Biochemist: What are the two sequences?

Structural biologist: The target is a VRR-NUC domain-containing protein from an uncultured Megasphaera species: MESSIEKYFKAQCEKRGWLCLKIVSPSRRGVPDRLVIRSSARMAFVELKRPSGRLSGPQKAMIKRFKEFKVEVYVIWSKEEAHALIRRWEEEG

The starting binder is an antibody Fv: VH: EVQLQQSGPGLVKPSQTLSLTCAISGDSISKGDSYWNWIRQSPSRGLEWLGRTLNINPPANDYAVSVKSRITINPDTSKNQFSLQLNSVTPEDTAVYYCARQRGGFSESPLYRALDVWGQGTMVTVSS VL: QAVVTQPASVSGSPGQSITISCTGTSSDVGYDFSVSWYQQHPGKAPKLIIYEDDDRPSGISYRFSGSKSGNTASLTISGLQAEDEANYYCSSAGNGFSFGGGTKVTVL

Here is the predicted structure of the unmutated complex.
């Protein structure tokens, strides 16, 4: 089930014409919930957590691997954080 | 390296407003990718989180219930600093006050949900 | 709102390992603790040594390790040194921070 933060984030991406794809990876644990694709092949993985939620061991490991590959990956714990990331992406064009 | 430098008066009379400032060097509050926090410490209460601001438009602020009616935290992007105002102080507000950075999940650093850089502390005494 | 509890003091001899417990409770269904640990020497600001239960920031000695089992987080200091004598605070994180009462570590 989608949390209210995930619903908000998805809606804000779609409002701007960005793809916000749900990622399901049965063979690998810890893969972030969403892949956001913006124009010009701008892509980032985003993990959406409840405000009190913590990253699991597999999630921490996967995020570290993504950063080693220079893949953008972010973790969002609130609608305010989602808003801040979206604003930064808008400023980047 | 990121440093937080605090300033403000160390003596405040009861019923007045405590006002402190935290200047940021080596990082920018305008990036909007970090929370900027105030914490205080006293012998009777230990470490106590007071509140934080996330510099977005408008700023997103969270305050501890214990001080919510009296506290304001404001970012100042032009000076690369943020402030604390605590109204109607009593002697129970006597403490060492700290500012501290908390990285957001959308920053480059994986230091999530923690206060990774602290100011030097400001001793504030509330007495007549 | 989370409450975290620590012992008031722990002591050990140089070269030994000590462990500080941090026990949290939550009255909210589904509320989880994410624990960080801070070291504070007298007259100094707290310093982050462990975040997200068991991760070390850059520059923190591997002698400091964190763990969590059930409702209890632990900070272990191995190879205890005189400079480790300080107060240690655990903190739970959510929309804000809740700090434990602190544990004074004495190196004998």
């Amino acid at each position: 089930m989608e949390s209210s933060i995930e619903k908000y984030f998805k809606a804000q991406c779609e409002k701007r014409g960005w793809l916000c794809l749900k990622i399901v990876s049965p063979s690998r644990r810890g893969v972030p919930d969403r892949l956001v694709i913006r124009s010009s092949a701008r892509m980032a993985f985003v993990e959406l957590k409840r405000p009190s939620g913590r990253l699991s061991g597999p999630q921490k490991a996967m995020i570290k691997r993504f950063k080693e590959f220079k893949v953008e990956v972010y973790v969002i714990w609130s609608k305010e954080e989602a808003h801040a990331l979206i604003r930064r992406w808008e400023e980047e064009g | 390296e990121v440093q937080l430098q605090q300033s403000g008066p160390g003596l405040v009379k009861p019923s007045q407003t405590l006002s402190l400032t935290c200047a940021i060097s080596g990082d920018s509050i305008s990036k909007g990718d970090s929370y900027w926090n105030w914490i205080r410490q006293s012998p009777s209460r230990g470490l106590e989180w007071l509140g934080r601001t996330l510099n977005i438009n408008p700023p997103a602020n969270d305050y501890a219930v214990s001080v919510k009616s009296r506290i304001t935290i404001n970012p100042d992007t032009s000076k690369n600093q943020f402030s604390l105002q605590l109204n109607s102080v009593t002697p129970e507000d006597t403490a060492v006050y700290y500012c501290a950075r908390q990285r957001g999940g959308f920053s480059e650093s994986p230091l999530y949900r923690a206060l990774d850089v602290w100011g030097q502390g400001t001793m504030v005494t509330v007495s007549s | 709102q989370a409450v975290v509890t620590q012992p008031a003091s722990v002591s050990g001899s140089p070269g030994q390992s000590i462990t500080i417990s941090c026990t949290g409770t939550s009255s909210d269904v589904g509320y989880d603790f994410s624990v960080s640990w801070y070291q504070q020497h007298p007259g100094k600001a707290p310093k982050l040594i462990i975040y997200e239960d068991d991760d070390r920031p850059s520059g923190i000695s591997y002698r400091f390790s964190g763990s969590k089992s059930g409702n209890t987080a632990s900070l272990t200091i191995s190879g205890l040194q005189a400079e480790d004598e300080a107060n240690y605070y655990c903190s739970s994180a959510g929309n804000g921070f809740s700090f434990g009462g602190g544990t004074k570590v004495t190196v004998l």

HC and LC mark its heavy and light chains, each numbered sequentially. All structures and outcomes here come from computational prediction, not from an assay.

Biochemist: What does the site look like?

Structural biologist: The target offers a strand from Val73 to Ile76, followed by Trp77 and a helix bearing Glu80, Glu81, Ala84 and Arg88. Nearby lie a loop from Arg50 to Leu55 and the helical Lys60, Lys64 and Lys67. Each variant is compared with the template, meaning the best design so far.

Biochemist: After HC Gly105Asn + HC Arg113Tyr, does binding go down?

Structural biologist: Yes, predicted binding falls sharply. In the template's CDR-H3, Gly105 forms a backbone-to-backbone hydrogen bond with target Val75, while Arg113 hydrogen-bonds to the backbone of target Pro51 and Gly53 and rests against Trp77. The variant has no reliable placement, and either replacement could be responsible.

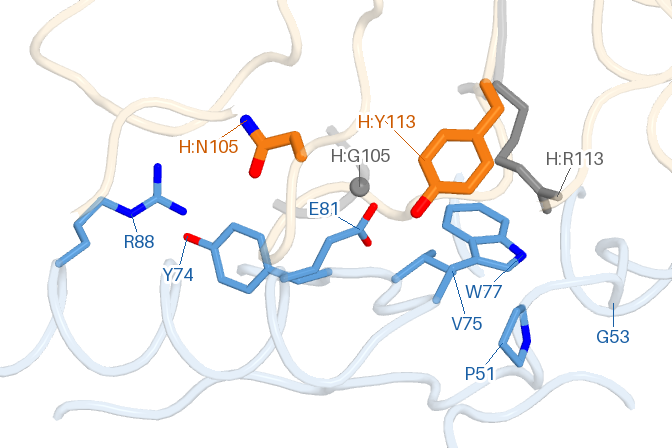
HC Gly105Asn + HC Arg113Tyr, laid onto the template's pose near target Pro51, Gly53, Val75 and Trp77, with old side chains gray, new ones orange and target residues blue. Each close-up shows one of several predicted models, with close polar atoms joined by dashes; the discussion ignores those that don't recur across predictions.

Biochemist: What affinity change is expected for LC Phe33Tyr?

Structural biologist: None to speak of is expected. This CDR-L1 phenylalanine only grazes target Arg54. Tyrosine brushes Ser52 as well, but its hydroxyl finds no firm partner, and the template stays.

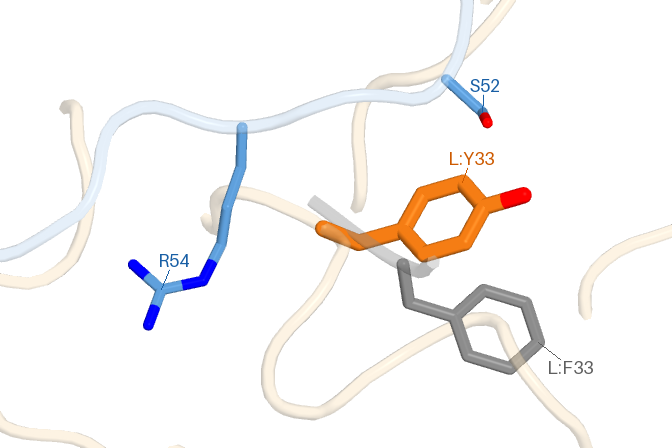
LC Phe33Tyr beside target Ser52 and Arg54.

Biochemist: LC Asn95Asp would impair recognition of the target. True?

Structural biologist: Not true; predicted recognition stays steady. Both side chains, in CDR-L3, just skim target Pro51, which offers nothing for a negative charge to pair with. The template is unchanged.

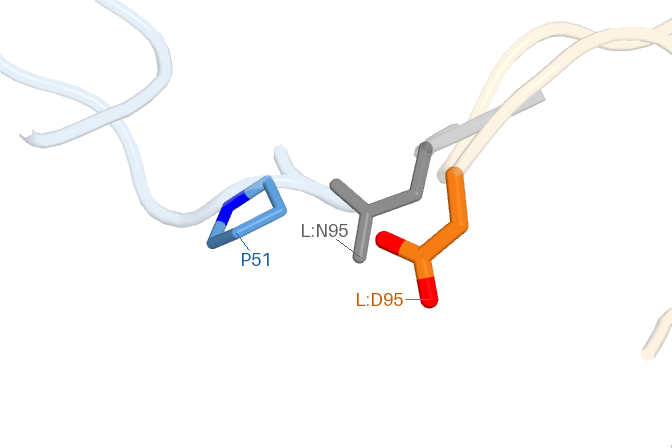
LC Asn95Asp beside target Pro51.

Biochemist: Is HC Tyr112Phe + LC Gly30Trp expected to increase affinity?

Structural biologist: No; no change is expected. Tyr112 in CDR-H3 lies against target Leu55, Val75 and Trp77, whereas phenylalanine keeps no consistent contact. Neither does glycine or tryptophan at LC 30, in CDR-L1. The contacts don't explain why losing that packing costs so little. Neither replacement is kept.

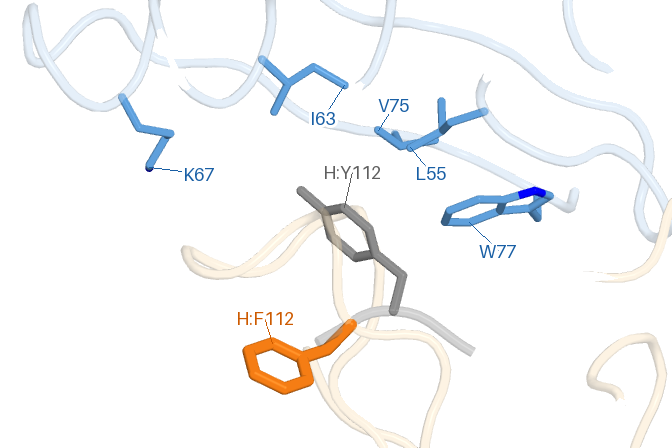
HC Tyr112Phe near target Leu55, Val75 and Trp77.

Biochemist: Say what HC Asp33Tyr + HC Phe106Asp does to the interaction.

Structural biologist: It greatly loosens the predicted interaction, leaving no dependable pose. Asp33 in CDR-H1 only brushes target Arg88, but Phe106 in CDR-H3 nestles against target Ile76, Glu81 and Ala84, with a backbone hydrogen bond to Arg88. Aspartate would remove that greasy surface and put a negative charge near Glu81, a plausible cause, though not an isolated one.

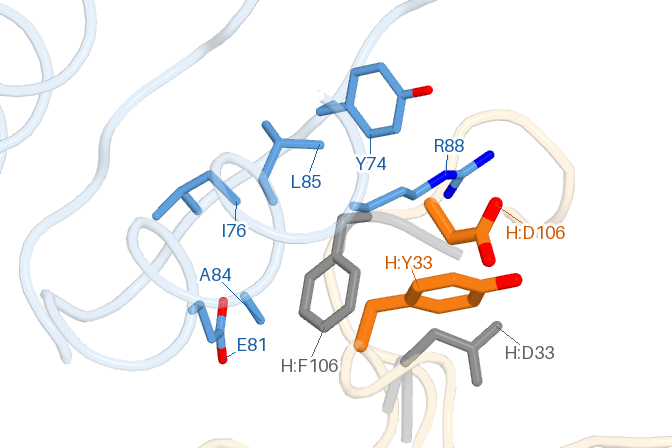
HC Asp33Tyr + HC Phe106Asp near target Ile76, Glu81, Ala84 and Arg88.

Biochemist: With HC Asp33Glu + HC Phe106Asp, does binding go down?

Structural biologist: Yes, predicted binding drops steeply, and again the antibody cannot be placed with confidence. Glutamate preserves the charge at HC 33, so suspicion falls more heavily on the shared replacement, which removes the Phe106 ring.

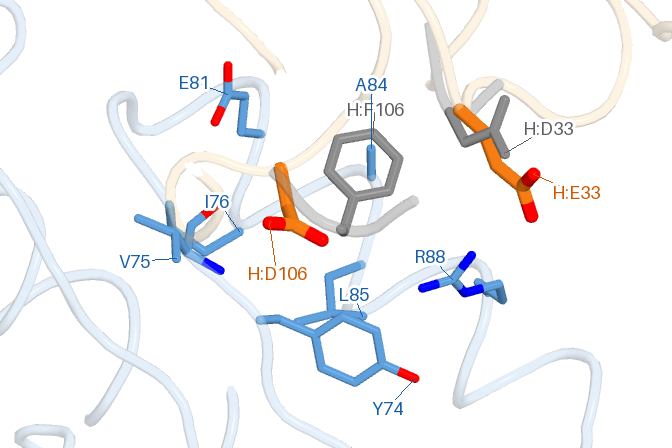
HC Asp33Glu + HC Phe106Asp, laid onto the template's pose near target Ile76, Glu81, Ala84 and Arg88.

Biochemist: What is the expected affinity change for HC Gly105Lys?

Structural biologist: A large predicted decrease, with no trustworthy pose, and this time from a single replacement. Glycine's hydrogen bond to target Val75 brings the two backbones close together. I infer that there is little room for a side chain, or that the loop needs a conformation glycine adopts easily. Either would also fit the asparagine variant.

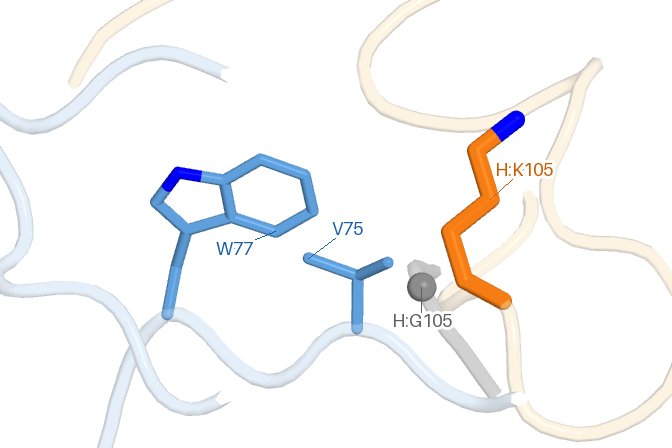
HC Gly105Lys near target Val75 and Trp77.

Biochemist: HC Arg113Met + LC Ser34Gln + LC Gly94Gln would impair recognition. True?

Structural biologist: True, predicted recognition is severely impaired and the pose becomes uncertain. Methionine cannot donate arginine's hydrogen bonds to the target loop backbone. LC Ser34 in CDR-L1 and LC Gly94 in CDR-L3 lightly touch target Arg54 and Pro51, respectively, so glutamines might also crowd that loop. The three effects cannot be separated.

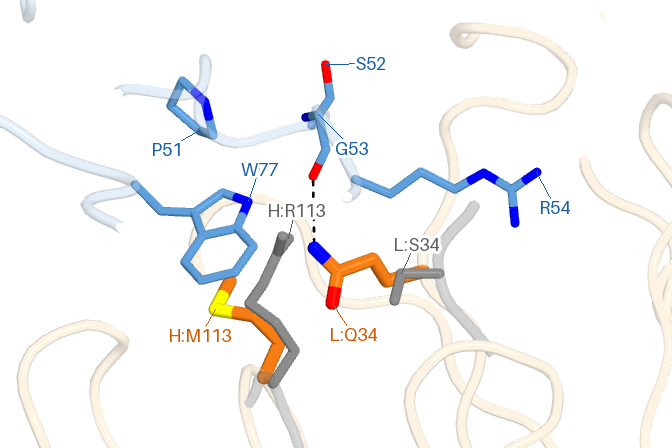
HC Arg113Met + LC Ser34Gln near target Pro51, Gly53, Arg54 and Trp77.

Biochemist: Is HC Tyr35Ala + HC Tyr112Leu expected to increase affinity?

Structural biologist: No; a large decrease is expected, and no convincing pose remains. Tyr35 in CDR-H1 both hydrogen-bonds to target Glu81 and leans against it, which alanine is too short to do. Leucine also removes the ring that lies on target Leu55, Val75 and Trp77. Either loss, or both, may matter.

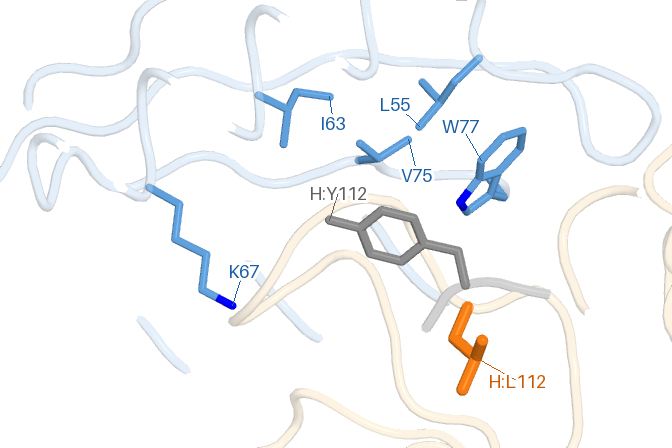
HC Tyr112Leu near target Leu55, Val75 and Trp77.

Biochemist: What does LC Asp54Gly do to the interaction?

Structural biologist: Nothing notable; the predicted interaction holds, and the template stays. The CDR-L2 aspartate forms a salt bridge with target Lys60 that glycine gives up. In the template LC Glu52 and Asp55 also engage that lysine, so one partner is probably dispensable.

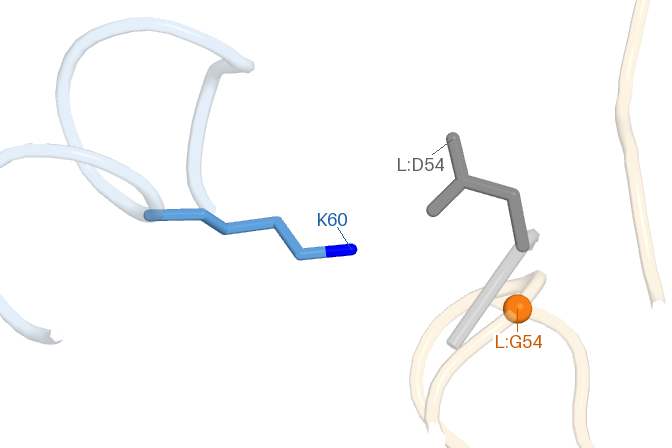
LC Asp54Gly beside target Lys60.

Biochemist: After HC Ala60Val, does binding go down?

Structural biologist: No, it stays level in the prediction. Alanine and valine both sit against target Glu80 from CDR-H2. The extra bulk fits but gains no new partner, and it is not carried forward.

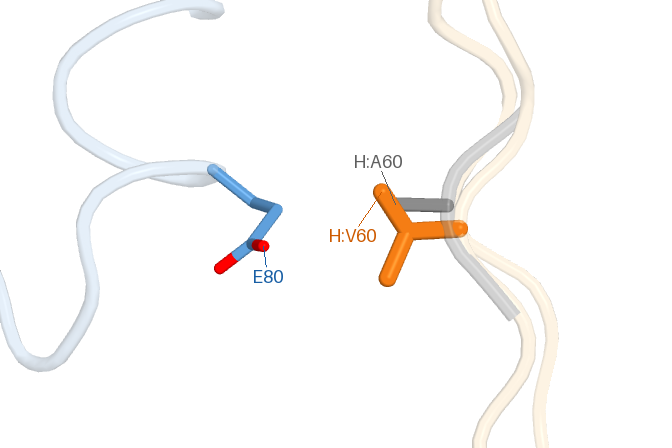
HC Ala60Val beside target Glu80.

Biochemist: What affinity change is expected for LC Asn95Pro?

Structural biologist: A predicted increase, and this becomes the template. Proline grazes target Pro51 just as asparagine does, so the contacts don't explain the gain. Its ring restricts the backbone and may steady CDR-L3, something the earlier aspartate would not do.

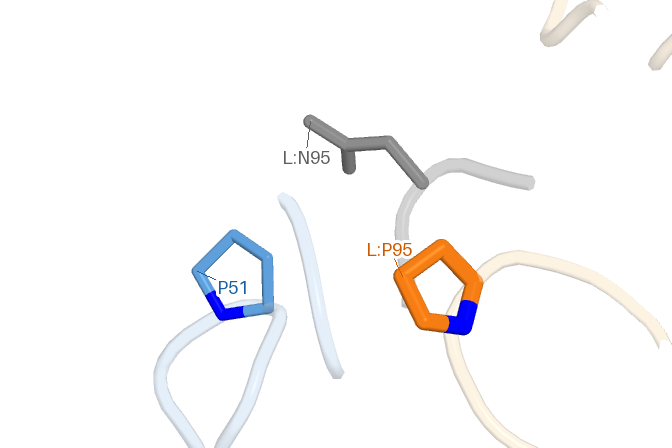
LC Asn95Pro beside target Pro51.

Biochemist: HC Leu111Ile would impair recognition. True?

Structural biologist: Not true; recognition is predicted to improve, and the template takes on Ile111. Neither side chain holds a lasting contact with the target, but nearby HC Ser109 gains a backbone hydrogen bond to target Lys67. Isoleucine branches closer to the backbone and may act indirectly, by shaping CDR-H3.

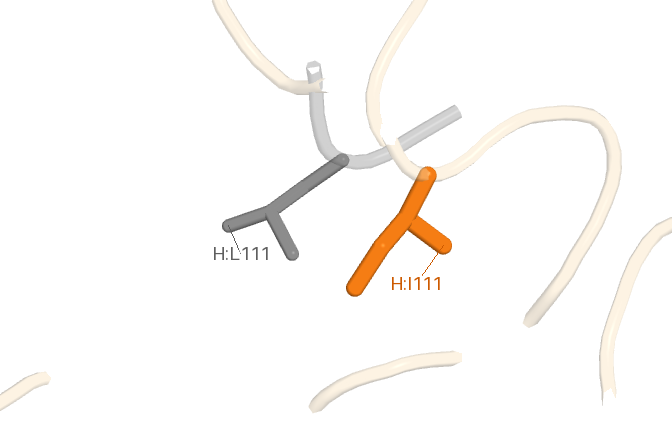
HC Leu111Ile, with no target residue close enough to be drawn.

Biochemist: Is HC Phe106Val expected to increase affinity?

Structural biologist: No; a decrease is expected, so phenylalanine stays. Valine keeps the backbone hydrogen bond to target Arg88 and reaches Leu85, but loses the packing against Ile76, Glu81 and Ala84. This spot seems to want a large hydrophobic side chain, which fits the larger losses in both aspartate variants.

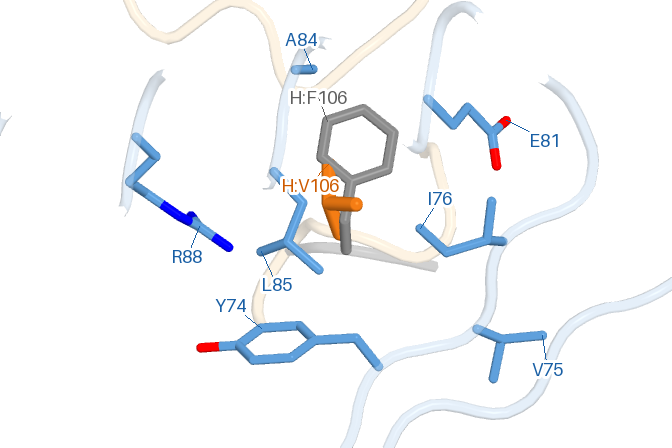
HC Phe106Val among target Ile76, Glu81, Ala84, Leu85 and Arg88.

Biochemist: Say what HC Ser107Ile + HC Pro110Asp does to the interaction.

Structural biologist: It tightens the predicted interaction, and both CDR-H3 replacements join the template. Proline only skims target Lys67, whereas aspartate forms a salt bridge with it. Isoleucine brushes target Tyr74, as serine does, and Arg88 too. Elsewhere HC Asn57 gains a backbone hydrogen bond to target His83, and HC Glu108 settles against target Tyr74, though near the like-charged Glu72. HC Phe106 loses target Ile76. The salt bridge is an appealing explanation, but neither replacement is tested alone.

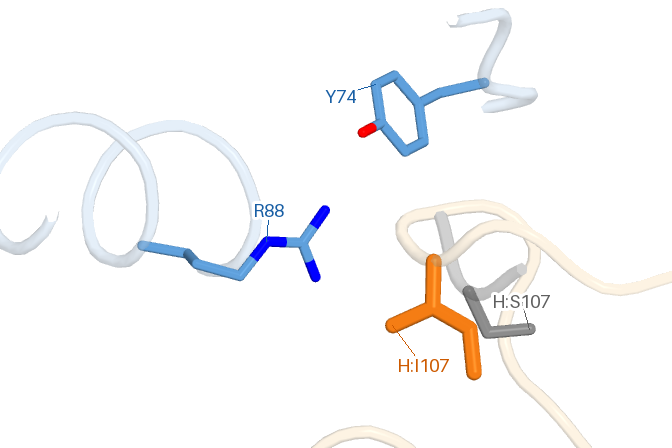
HC Ser107Ile near target Tyr74 and Arg88.

Biochemist: With HC Gly104Leu + LC Tyr31Asp + LC Phe33Tyr, does binding go down?

Structural biologist: No, it is predicted to go up, and all three enter the template. In CDR-H3, leucine lies against target Glu81, where glycine has no stable contact. The two CDR-L1 positions keep their faint contacts, 31 with target Arg54 and 33 with Ser52 and Arg54, though aspartate may suit that basic loop.

HC Leu54 and Ile56 now reach target Glu80 and His83, respectively. HC Phe106 trades target Glu81 and its Arg88 hydrogen bond for Tyr74, and HC Asn57 loses its bond to His83. Phe33Tyr alone is neutral in the starting design, which points toward the other two without settling the credit.

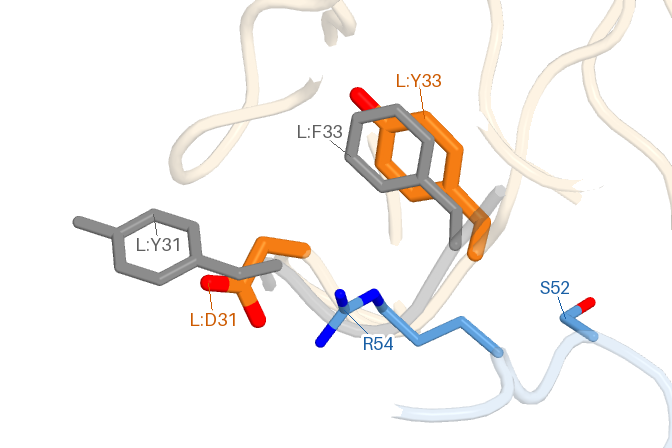
LC Tyr31Asp + LC Phe33Tyr near target Ser52 and Arg54.

Biochemist: What is the expected affinity change for LC Asp55Pro?

Structural biologist: Essentially none is predicted, so the aspartate stays. It forms salt bridges from CDR-L2 to target Lys60 and Lys64, while proline merely grazes Lys60. LC Glu52 gains a hydrogen bond to the backbone of target Leu55, which may compensate.

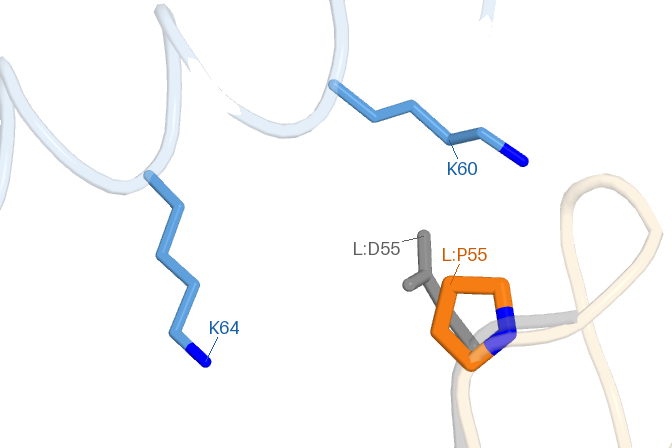
LC Asp55Pro near target Lys60 and Lys64.

Biochemist: HC Asn57Pro would impair recognition. True?

Structural biologist: Not true; predicted recognition holds steady. This CDR-H2 asparagine lightly touches target His83 and Arg87, and proline rests more firmly on Arg87. That brings no evident benefit, and the template stands.

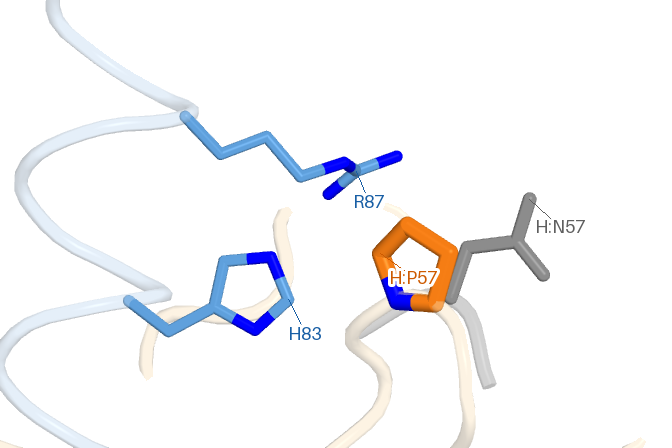
HC Asn57Pro near target His83 and Arg87.

Biochemist: Which design is best overall?

Structural biologist: The one carrying HC Gly104Leu + Ser107Ile + Pro110Asp + Leu111Ile and LC Tyr31Asp + Phe33Tyr + Asn95Pro. It is predicted to bind far better than the start, with a confidently modelled interface: VH: EVQLQQSGPGLVKPSQTLSLTCAISGDSISKGDSYWNWIRQSPSRGLEWLGRTLNINPPANDYAVSVKSRITINPDTSKNQFSLQLNSVTPEDTAVYYCARQRLGFIESDIYRALDVWGQGTMVTVSS VL: QAVVTQPASVSGSPGQSITISCTGTSSDVGDDYSVSWYQQHPGKAPKLIIYEDDDRPSGISYRFSGSKSGNTASLTISGLQAEDEANYYCSSAGPGFSFGGGTKVTVL

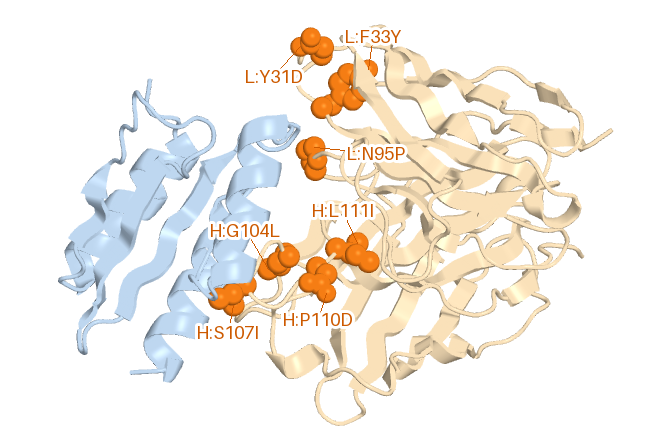
The whole final complex, with the target pale blue, the binder pale orange and side chains that differ from the start as orange spheres.

Biochemist: So what does this target want from a binder?

Structural biologist: The predictions favor an interface centered on CDR-H3. The clearest preferences are glycine at HC 105, pairing with the target Val75 backbone, and a large hydrophobic ring at HC 106, which ends up against target Tyr74, Ala84, Leu85 and Arg88. HC Tyr35 on target Glu81, HC Arg113 on target Pro51 and Trp77, and an aromatic at HC 112 also look worth keeping, though the evidence comes only from combined replacements.

Isoleucine at HC 111 and proline at LC 95 each help, perhaps by shaping their loops, and that proline finally rests on target Pro51. Hydrophobic HC Leu104 and Ile107, against target Glu81 and Tyr74, belong to favored combinations. So does HC Asp110, although its salt bridge is not among the final contacts. Acidic LC residues suit target Arg50, Arg54, Lys60 and Lys64, yet either LC Asp54 or Asp55 can go with little predicted cost.

Above all, the predictions argue against adding a side chain at HC 105, putting a small or acidic one at HC 106, or stripping out the polar contacts of HC Tyr35 and Arg113.